Designing a minibinder against a DUF4272 domain-containing protein

The binder covers a surface of helices and loops on a DUF4272 domain-containing protein from Bacillaceae, where nonpolar and aromatic side chains lie among charged and polar ones. All structures and binding effects described here are inferred by computation, and none has been measured.

Target sequence: MVLQFNHIKRKSNEIIKKYGANINPQLPILDYQGVRNNDEIIKRVTIMAGMVYIAHQAPPLVIRKWIEGQGLYQYITEFEKVILEKNEGELTSVEILKLKWYVESLWALAWVLGINRNFKIDESVGNDLIQMVPDVRKKQNYSTLKANTLMLSEKEIYEQADLYYRVHWYCIDTRLKGVNSSKFDEGTIMERRRALDWVITPEKEWDEIDLNT

Starting binder, 72 residues: MSTALYFLFAFAMSEDYDPEEEKAVLRSINIALGKYFGNSEIFKEIEEYLKENKLRDSYLGKVFEKYVKKKR

The predicted pose of the binder on its target:
């Protein structure tokens, strides 16, 4: 399949204009390296779901054992390793906040996997996110998640990645100009964009994704 | 109930921890309840949740009872 990159860029810009937001016509065509395979995405979702439990008071030891028991410890980031090796109550407020933002990336990845049917750029994460990820309490693993996935097409994924890339520019531009309100929440856009960029950049690790706009 | 409290309660209700995990879970619940100690609205919400779901004997229920007795 051949992606129509210029057409997708124009389509994204038209969507942004319909929201009453500004665009940058000089923002380049979003790079496309391919789409990460389903198993990689499922494993990343499983690890990140575990980390969100820690942000919400789960003991790191329990989550570490759950990740190790699935053979997933080799796929954690350095940041995640630091967290997973802590004792109860040792997370800083900055670390907790960083992990809480994972829910935005999880919401996007669940959409890529075909589990989340309500991925709207102007809508909050649904209360049903917890049902879309493996349940630590029930000792579910990433294979449980795999049974429920049907990955979206590369065209659908790239279109959303492009939209979030261009909306992220708008959020940053709005903030730098000191405008009182943005049509979108910059943090939400950024963390959903991080996930989508990771999916379309299969040669980069999670912590290597660069969101400079 | 907020998504944050939902995650905490769901996790604290599990029954299948080994002794090392159980110790860690009980410490985590104690830290969380200590953070909210003196907040009558949150403690009332927790008490109502435990009652409605018949969870007095859960890890959360057992630690919560110690905090209620601590005010005496």
């Amino acid at each position: 399949m051949v992606l129509q990159f210029n057409h997708i860029k124009r389509k994204s810009n038209e969507i942004i204009k319909k929201y009453g937001a500004n665009i940058n016509p000089q923002l380049p065509i979003l790079d496309y390296q391919g789409v990460r395979n389903n198993d990689e995405i499922i494993k990343r979702v499983t690890i990140m779901a575990g980390m969100v439990y820690i942000a919400h008071q789960a003991p790191p030891l329990v989550i570490r054992k759950w990740i190790e028991g699935q053979g997933l410890y080799q796929y954690i980031t350095e940041f995640e390793k630091v967290i997973l090796e802590k004792n109860e109550g040792e997370l800083t407020s900055v670390e907790i906040l960083k992990l809480k933002w994972y829910v935005e990336s999880l919401w996007a990845l669940a959409w890529v996997l075909g589990i989340n049917r309500n991925f709207k750029i102007d809508e909050s994460v649904g209360n049903d996110l917890i049902q879309m990820v493996p349940d630590v309490r029930k000792k579910q693993n990433y294979s449980t998640l795999k049974a429920n996935t049907l990955m979206l097409s590369e065209k659908e994924i790239y279109e959303q990645a492009d939209l979030y890339y261009r909306v992220h520019w708008y959020c940053i531009d709005t903030r730098l100009k000191g405008v009182n309100s943005s049509k979108f929440d910059e943090g939400t856009i950024m963390e959903r964009r991080r996930a989508l960029d990771w999916v379309i950049t299969p040669e980069k690790e999670w912590d290597e994704i660069d969101l400079n706009t | 109930m907020s998504t944050a409290l939902y995650f905490l309660f769901a996790f604290a209700m599990s029954e299948d921890y080994d002794p090392e995990e159980e110790k860690a879970v009980l410490r985590s619940i104690n830290i969380a309840l200590g953070k909210y100690f003196g907040n009558s609205e949150i403690f009332k919400e927790i008490e109502e949740y435990l009652k409605e779901n018949k969870l007095r004997d859960s890890y959360l229920g057992k630690v919560f009872e110690k905090y209620v007795k601590k005010k005496r």

The binder's first helix sets Phe7 against the target's Val52, Tyr53, His56 and Ile130, and Phe11 against its Ala58, Pro59 and Val62. The second helix runs past the target's Lys65, Leu61, Pro59 and Glu88. Each trial makes one or more replacements in the current lead, which at first is the starting binder.

1. What does Glu21Trp do in the binder's second helix? It is computed to be strongly unfavorable. The glutamate lies against the target's Val62 and Lys65, whereas with tryptophan the binder can no longer be placed reliably. A bulky ring probably fits poorly here, and it also removes a negative charge near the lysine. The starting binder remains the current lead.

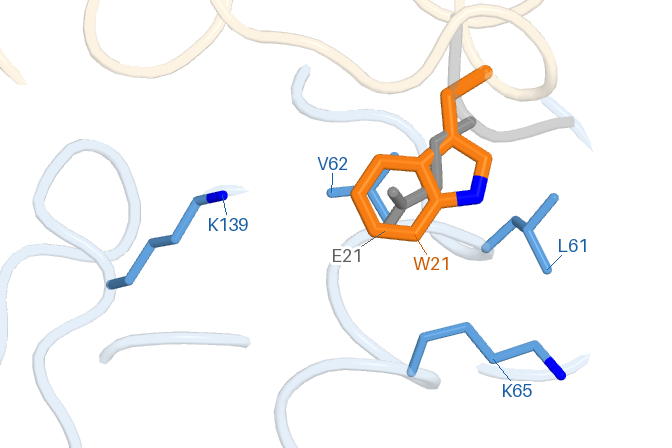
Glu21Trp near Leu61, Val62, Lys65 and Lys139 of the target, with the old side chain in gray, the new one in orange and target residues in blue. Each close-up shows one of several predicted models, with close polar atoms joined by dashes; only those that persist from model to model count as bonds in the text.

2. How does the binder fare with Val25Gly, one turn further along? The modelled interface deteriorates sharply, and the valine stays. It only grazes the target's Pro59 and Val62, yet without it no dependable binding arrangement emerges. Glycine has no side chain and tends to loosen helices, so the valine may support the binder's own shape more than its light contacts suggest.

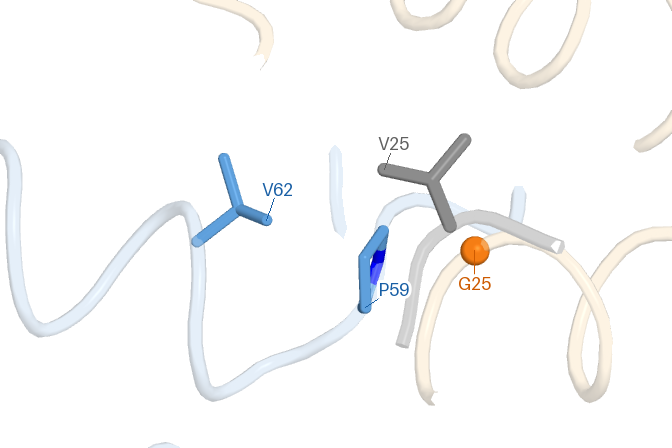
Val25Gly, overlaid on the earlier design's pose, beside the target's Pro59 and Val62.

3. What follows from Phe11Leu + Glu21Leu, which puts a leucine in each of the first two helices? The pair is predicted to diminish binding greatly and is dropped. The original side chains together cover the target's Ala58, Pro59, Val62 and Lys65, while the variant's position on the target is uncertain. Losing the aromatic ring, the charge or both could be responsible, and this trial cannot separate them.

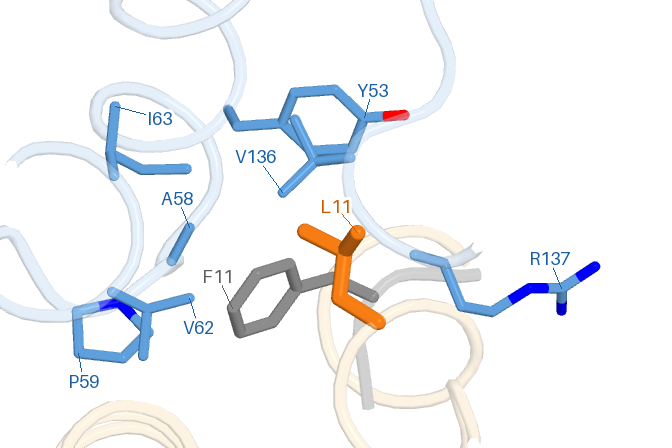
Phe11Leu, overlaid on the earlier design's pose, among target residues including Tyr53, Ala58, Pro59 and Val62.

4. Does Ala32Thr, later in the second helix, make a difference? The modelled interface is about as good as before, so alanine is retained. Alanine rests against the target's Gln57, which threonine only brushes despite its greater size. The binder's Tyr6 also loses contact with the target's Ile130, but neither shift appears to matter much.

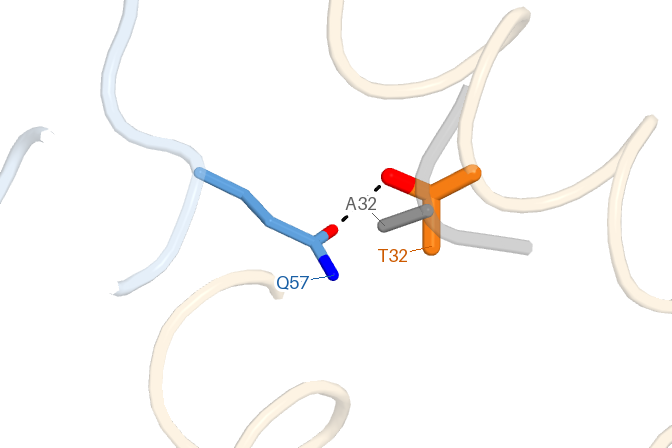
Ala32Thr next to the target's Gln57.

5. What is the effect of the neighboring replacement Ile31Val? It is computed to be unfavorable and is not kept. Isoleucine leans on the target's Glu88, while valine, one carbon smaller, meets Gly89 of the same loop instead. The longer side chain may be better at covering the nonpolar stem of the glutamate.

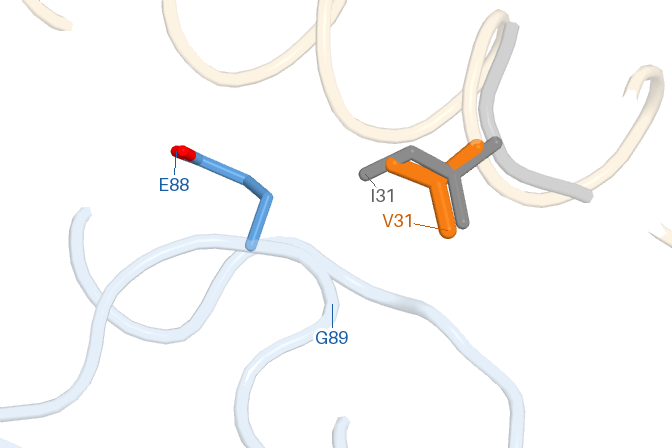
Ile31Val beside the target's Glu88 and Gly89.

6. How does Phe11Trp in the first helix turn out? It is predicted to boost binding, and this variant becomes the current lead. Phenylalanine touches the target's Ala58, Pro59 and Val62. Tryptophan keeps the first two, trades Val62 for Tyr53 and Gln57, and forms a hydrogen bond to the backbone of the target's His56. The binder's Ala10 also comes against the target's Tyr53. The gain plausibly reflects a broader ring with an NH donor, which phenylalanine and leucine both lack.

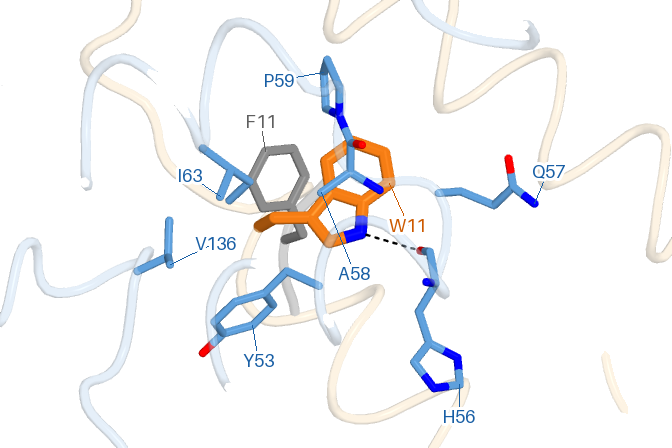
Phe11Trp among target residues including Tyr53, His56, Gln57, Ala58 and Pro59.

7. What comes of Arg72Lys, at the binder's last residue? Predicted binding is essentially unchanged, and the current lead stands. Neither side chain makes a lasting contact with the target, so exchanging one positive residue for another has little opportunity to affect the interface.

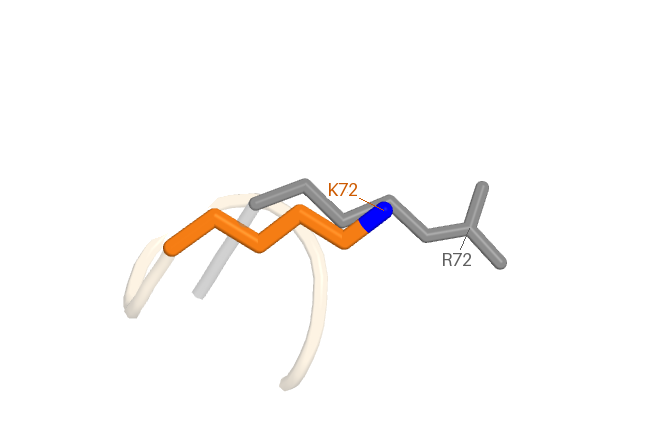
Arg72Lys, with no target residue close enough to be drawn.

8. How does the first helix take Phe7Ile? The replacement is computed to be roughly neutral and is not carried forward. Isoleucine preserves the ring's contacts with the target's Tyr53, His56 and Ile130, giving up only Val52. This suggests that a sizeable nonpolar side chain suffices here, whether or not it is aromatic.

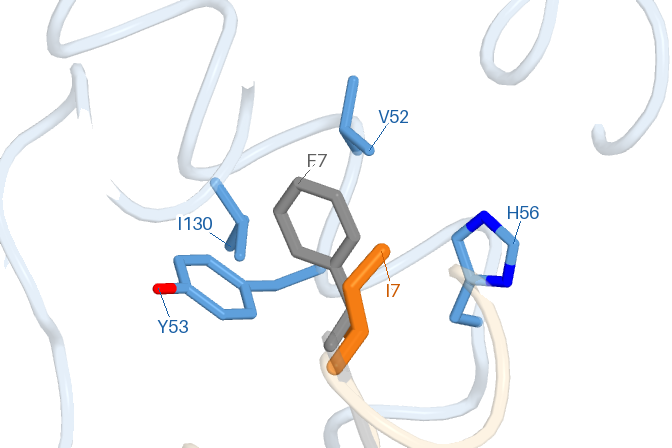
Phe7Ile with the target's Val52, Tyr53, His56 and Ile130.

9. What happens with Ser14Ala, in the loop after the first helix? The modelled interface improves, and alanine joins the current lead. Serine makes only glancing contact with the target's Arg137 and Lys139, whereas alanine settles against Arg137. The binder's Tyr6 also gains contact with the target's Asn127. Arginine has a hydrocarbon stretch beneath its charged tip, which may suit a methyl group better than a hydroxyl.

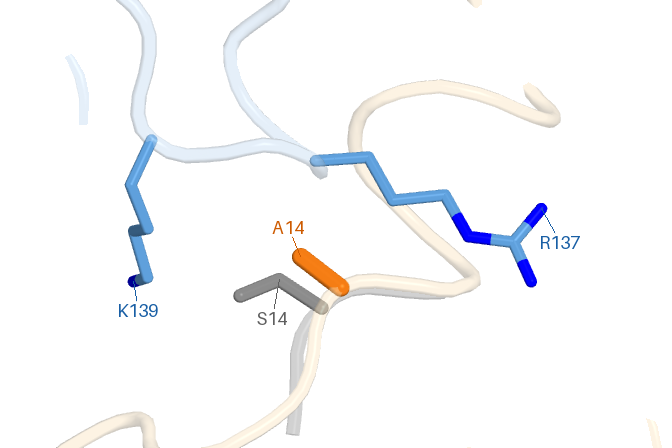
Ser14Ala near the target's Arg137 and Lys139.

10. Where does Tyr6Lys + Ala10Gly, both in the first helix, leave the design? The pair is computed to be favorable, and both replacements are carried forward. Tyrosine lies against the target's Asn127 and Ile130; lysine keeps the Ile130 contact and forms a hydrogen bond to the Asn127 backbone. Glycine gives up alanine's contact with the target's Tyr53 but retains a backbone-to-backbone hydrogen bond with its Arg137. Lysine's flexible chain and donor tip may help, as may the room glycine leaves, but neither replacement is tested alone.

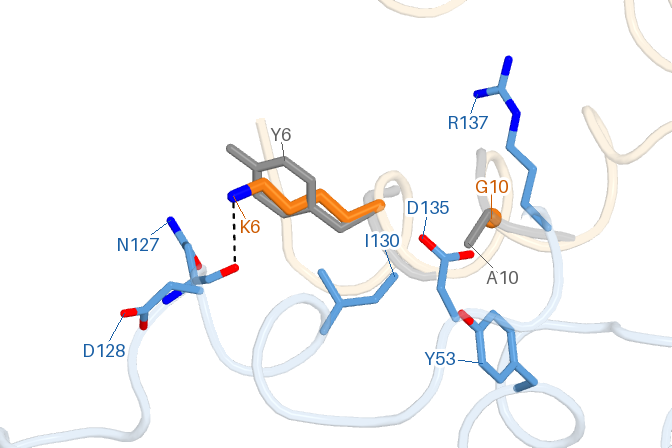
Tyr6Lys + Ala10Gly with target residues including Tyr53, Asn127, Ile130 and Arg137.

11. What does Trp11Arg bring to the same helix? The modelled interface deteriorates severely, so tryptophan stays. Its ring spans the target's Tyr53, Gln57, Ala58 and Pro59 and bonds to the His56 backbone, while the arginine variant has no trustworthy placement. Arginine can also donate hydrogen bonds, so a donor alone seems insufficient. This largely nonpolar site probably prefers a broad, uncharged ring.

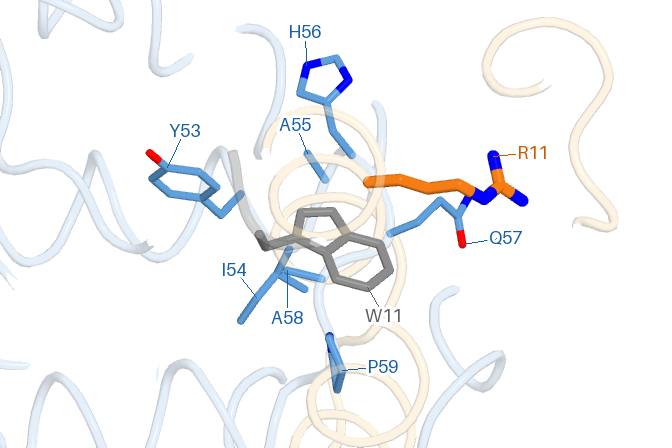
Trp11Arg, overlaid on the earlier design's pose, along the target's stretch from Tyr53 to Pro59.

12. Does Met13Leu, at the end of the first helix, change anything? It is predicted to boost binding and enters the current lead. Both side chains lie against the target's Arg137, but with leucine the binder's backbone at this position also forms a hydrogen bond to that arginine, while the binder's Tyr49 loses its own. Leucine is less flexible and may offer a steadier surface, though this exchange of contacts does not clearly explain the gain.

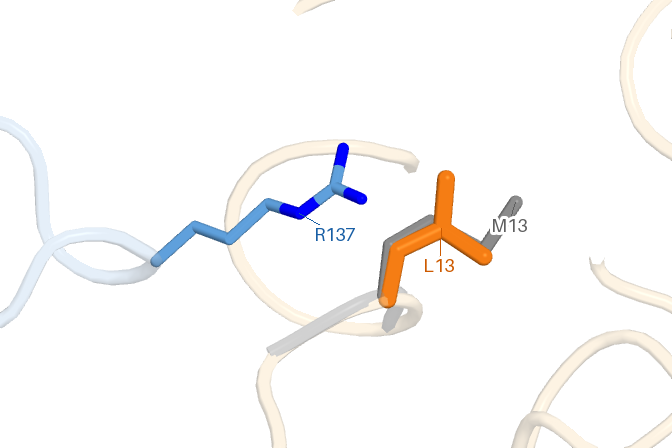
Met13Leu beside the target's Arg137.

13. How does Arg27Lys in the second helix compare? The modelled interface holds about level, and arginine is kept. Either residue rests against the target's Glu88 and forms a salt bridge with it. A long, positively charged side chain appears to serve here in either form.

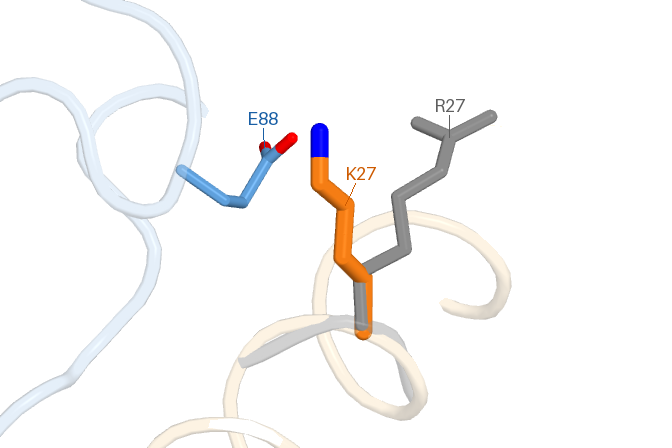
Arg27Lys next to the target's Glu88.

14. What results from Thr3Ser, near the start of the first helix? It is computed to make little difference, leaving the current lead as it is. Both residues merely skim the target's Gly126 and Asn127, so threonine's extra methyl group seems to contribute little at this edge of the interface.

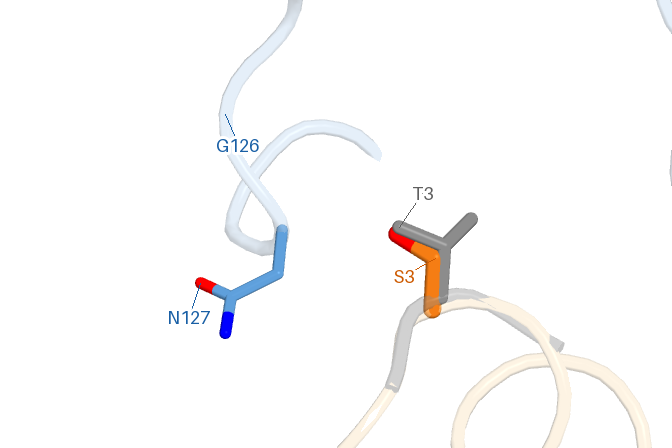
Thr3Ser near the target's Gly126 and Asn127.

15. What about Leu55Val, in a later loop of the binder? Predicted binding stays about the same, and leucine remains. Each side chain has only faint contact with the target's Arg137. The backbone hydrogen bond from the binder's Leu13 to that arginine disappears without evident cost, which suggests that it is not the main benefit of Met13Leu.

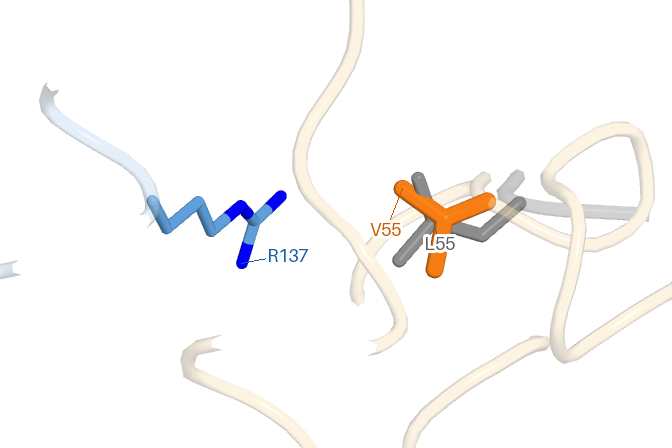
Leu55Val with the target's Arg137.

16. How does the design respond to Gly10Ser in the first helix? The replacement is computed to be about neutral and is not adopted. Glycine makes just its backbone hydrogen bond with the target's Arg137. Serine lies against the target's Tyr53 and forms hydrogen bonds to Tyr53, Asp135 and the backbones of Val136 and Arg137, while the binder's Leu13 loses its backbone bond to Arg137. The new bonds may only repay the cost of taking polar groups out of water.

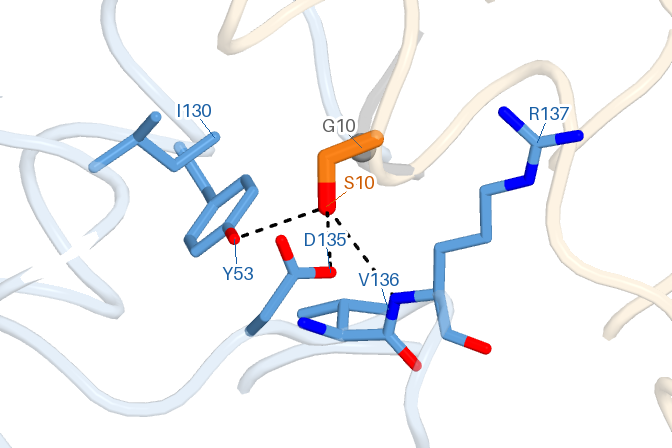
Gly10Ser among the target's Tyr53, Ile130, Asp135, Val136 and Arg137.

The best design overall comes from trial 12 and carries Tyr6Lys + Ala10Gly + Phe11Trp + Met13Leu + Ser14Ala. It is computed to be far more favorable than the starting binder, and its interface is predicted with confidence.

Final sequence: MSTALKFLFGWALAEDYDPEEEKAVLRSINIALGKYFGNSEIFKEIEEYLKENKLRDSYLGKVFEKYVKKKR

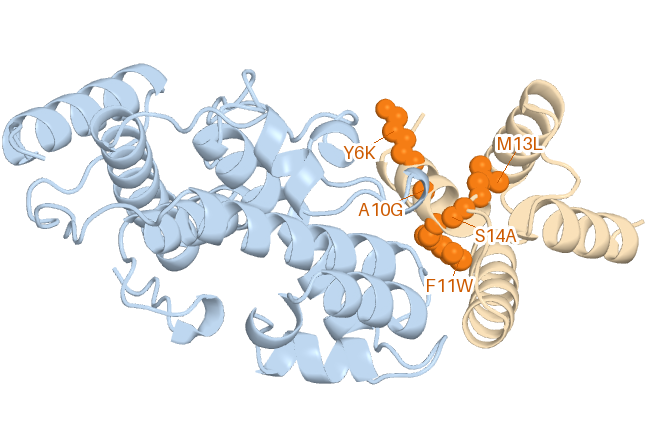
The whole final complex, with the target in pale blue, the binder in pale orange and the side chains that differ from the start as orange spheres.

The predictions favor a binder whose first helix covers the target's patch from Val52 to Pro59 with large, mostly nonpolar side chains. Binder position 11 does best with tryptophan, which combines a broad ring with a hydrogen bond to the target's His56 backbone, while position 7 accepts phenylalanine or isoleucine. Beside the target's Arg137, leucine is favored at binder position 13 and alanine at 14. Lysine at 6, reaching the target's Asn127 and Ile130, is favored together with glycine at 10, where serine does about as well.

Along the binder's second helix, the predictions favor keeping Val25 by the target's Pro59 and Ile31 by its Glu88, with arginine or lysine at 27 to pair with that glutamate. The binder's acidic Asp18, Glu20 and Glu21 gather around the target's Lys65, although only Glu21 is varied here. The changes to avoid, by these predictions, are arginine at binder position 11, tryptophan at 21, leucines at 11 and 21 together, glycine at 25 and, less severely, valine at 31.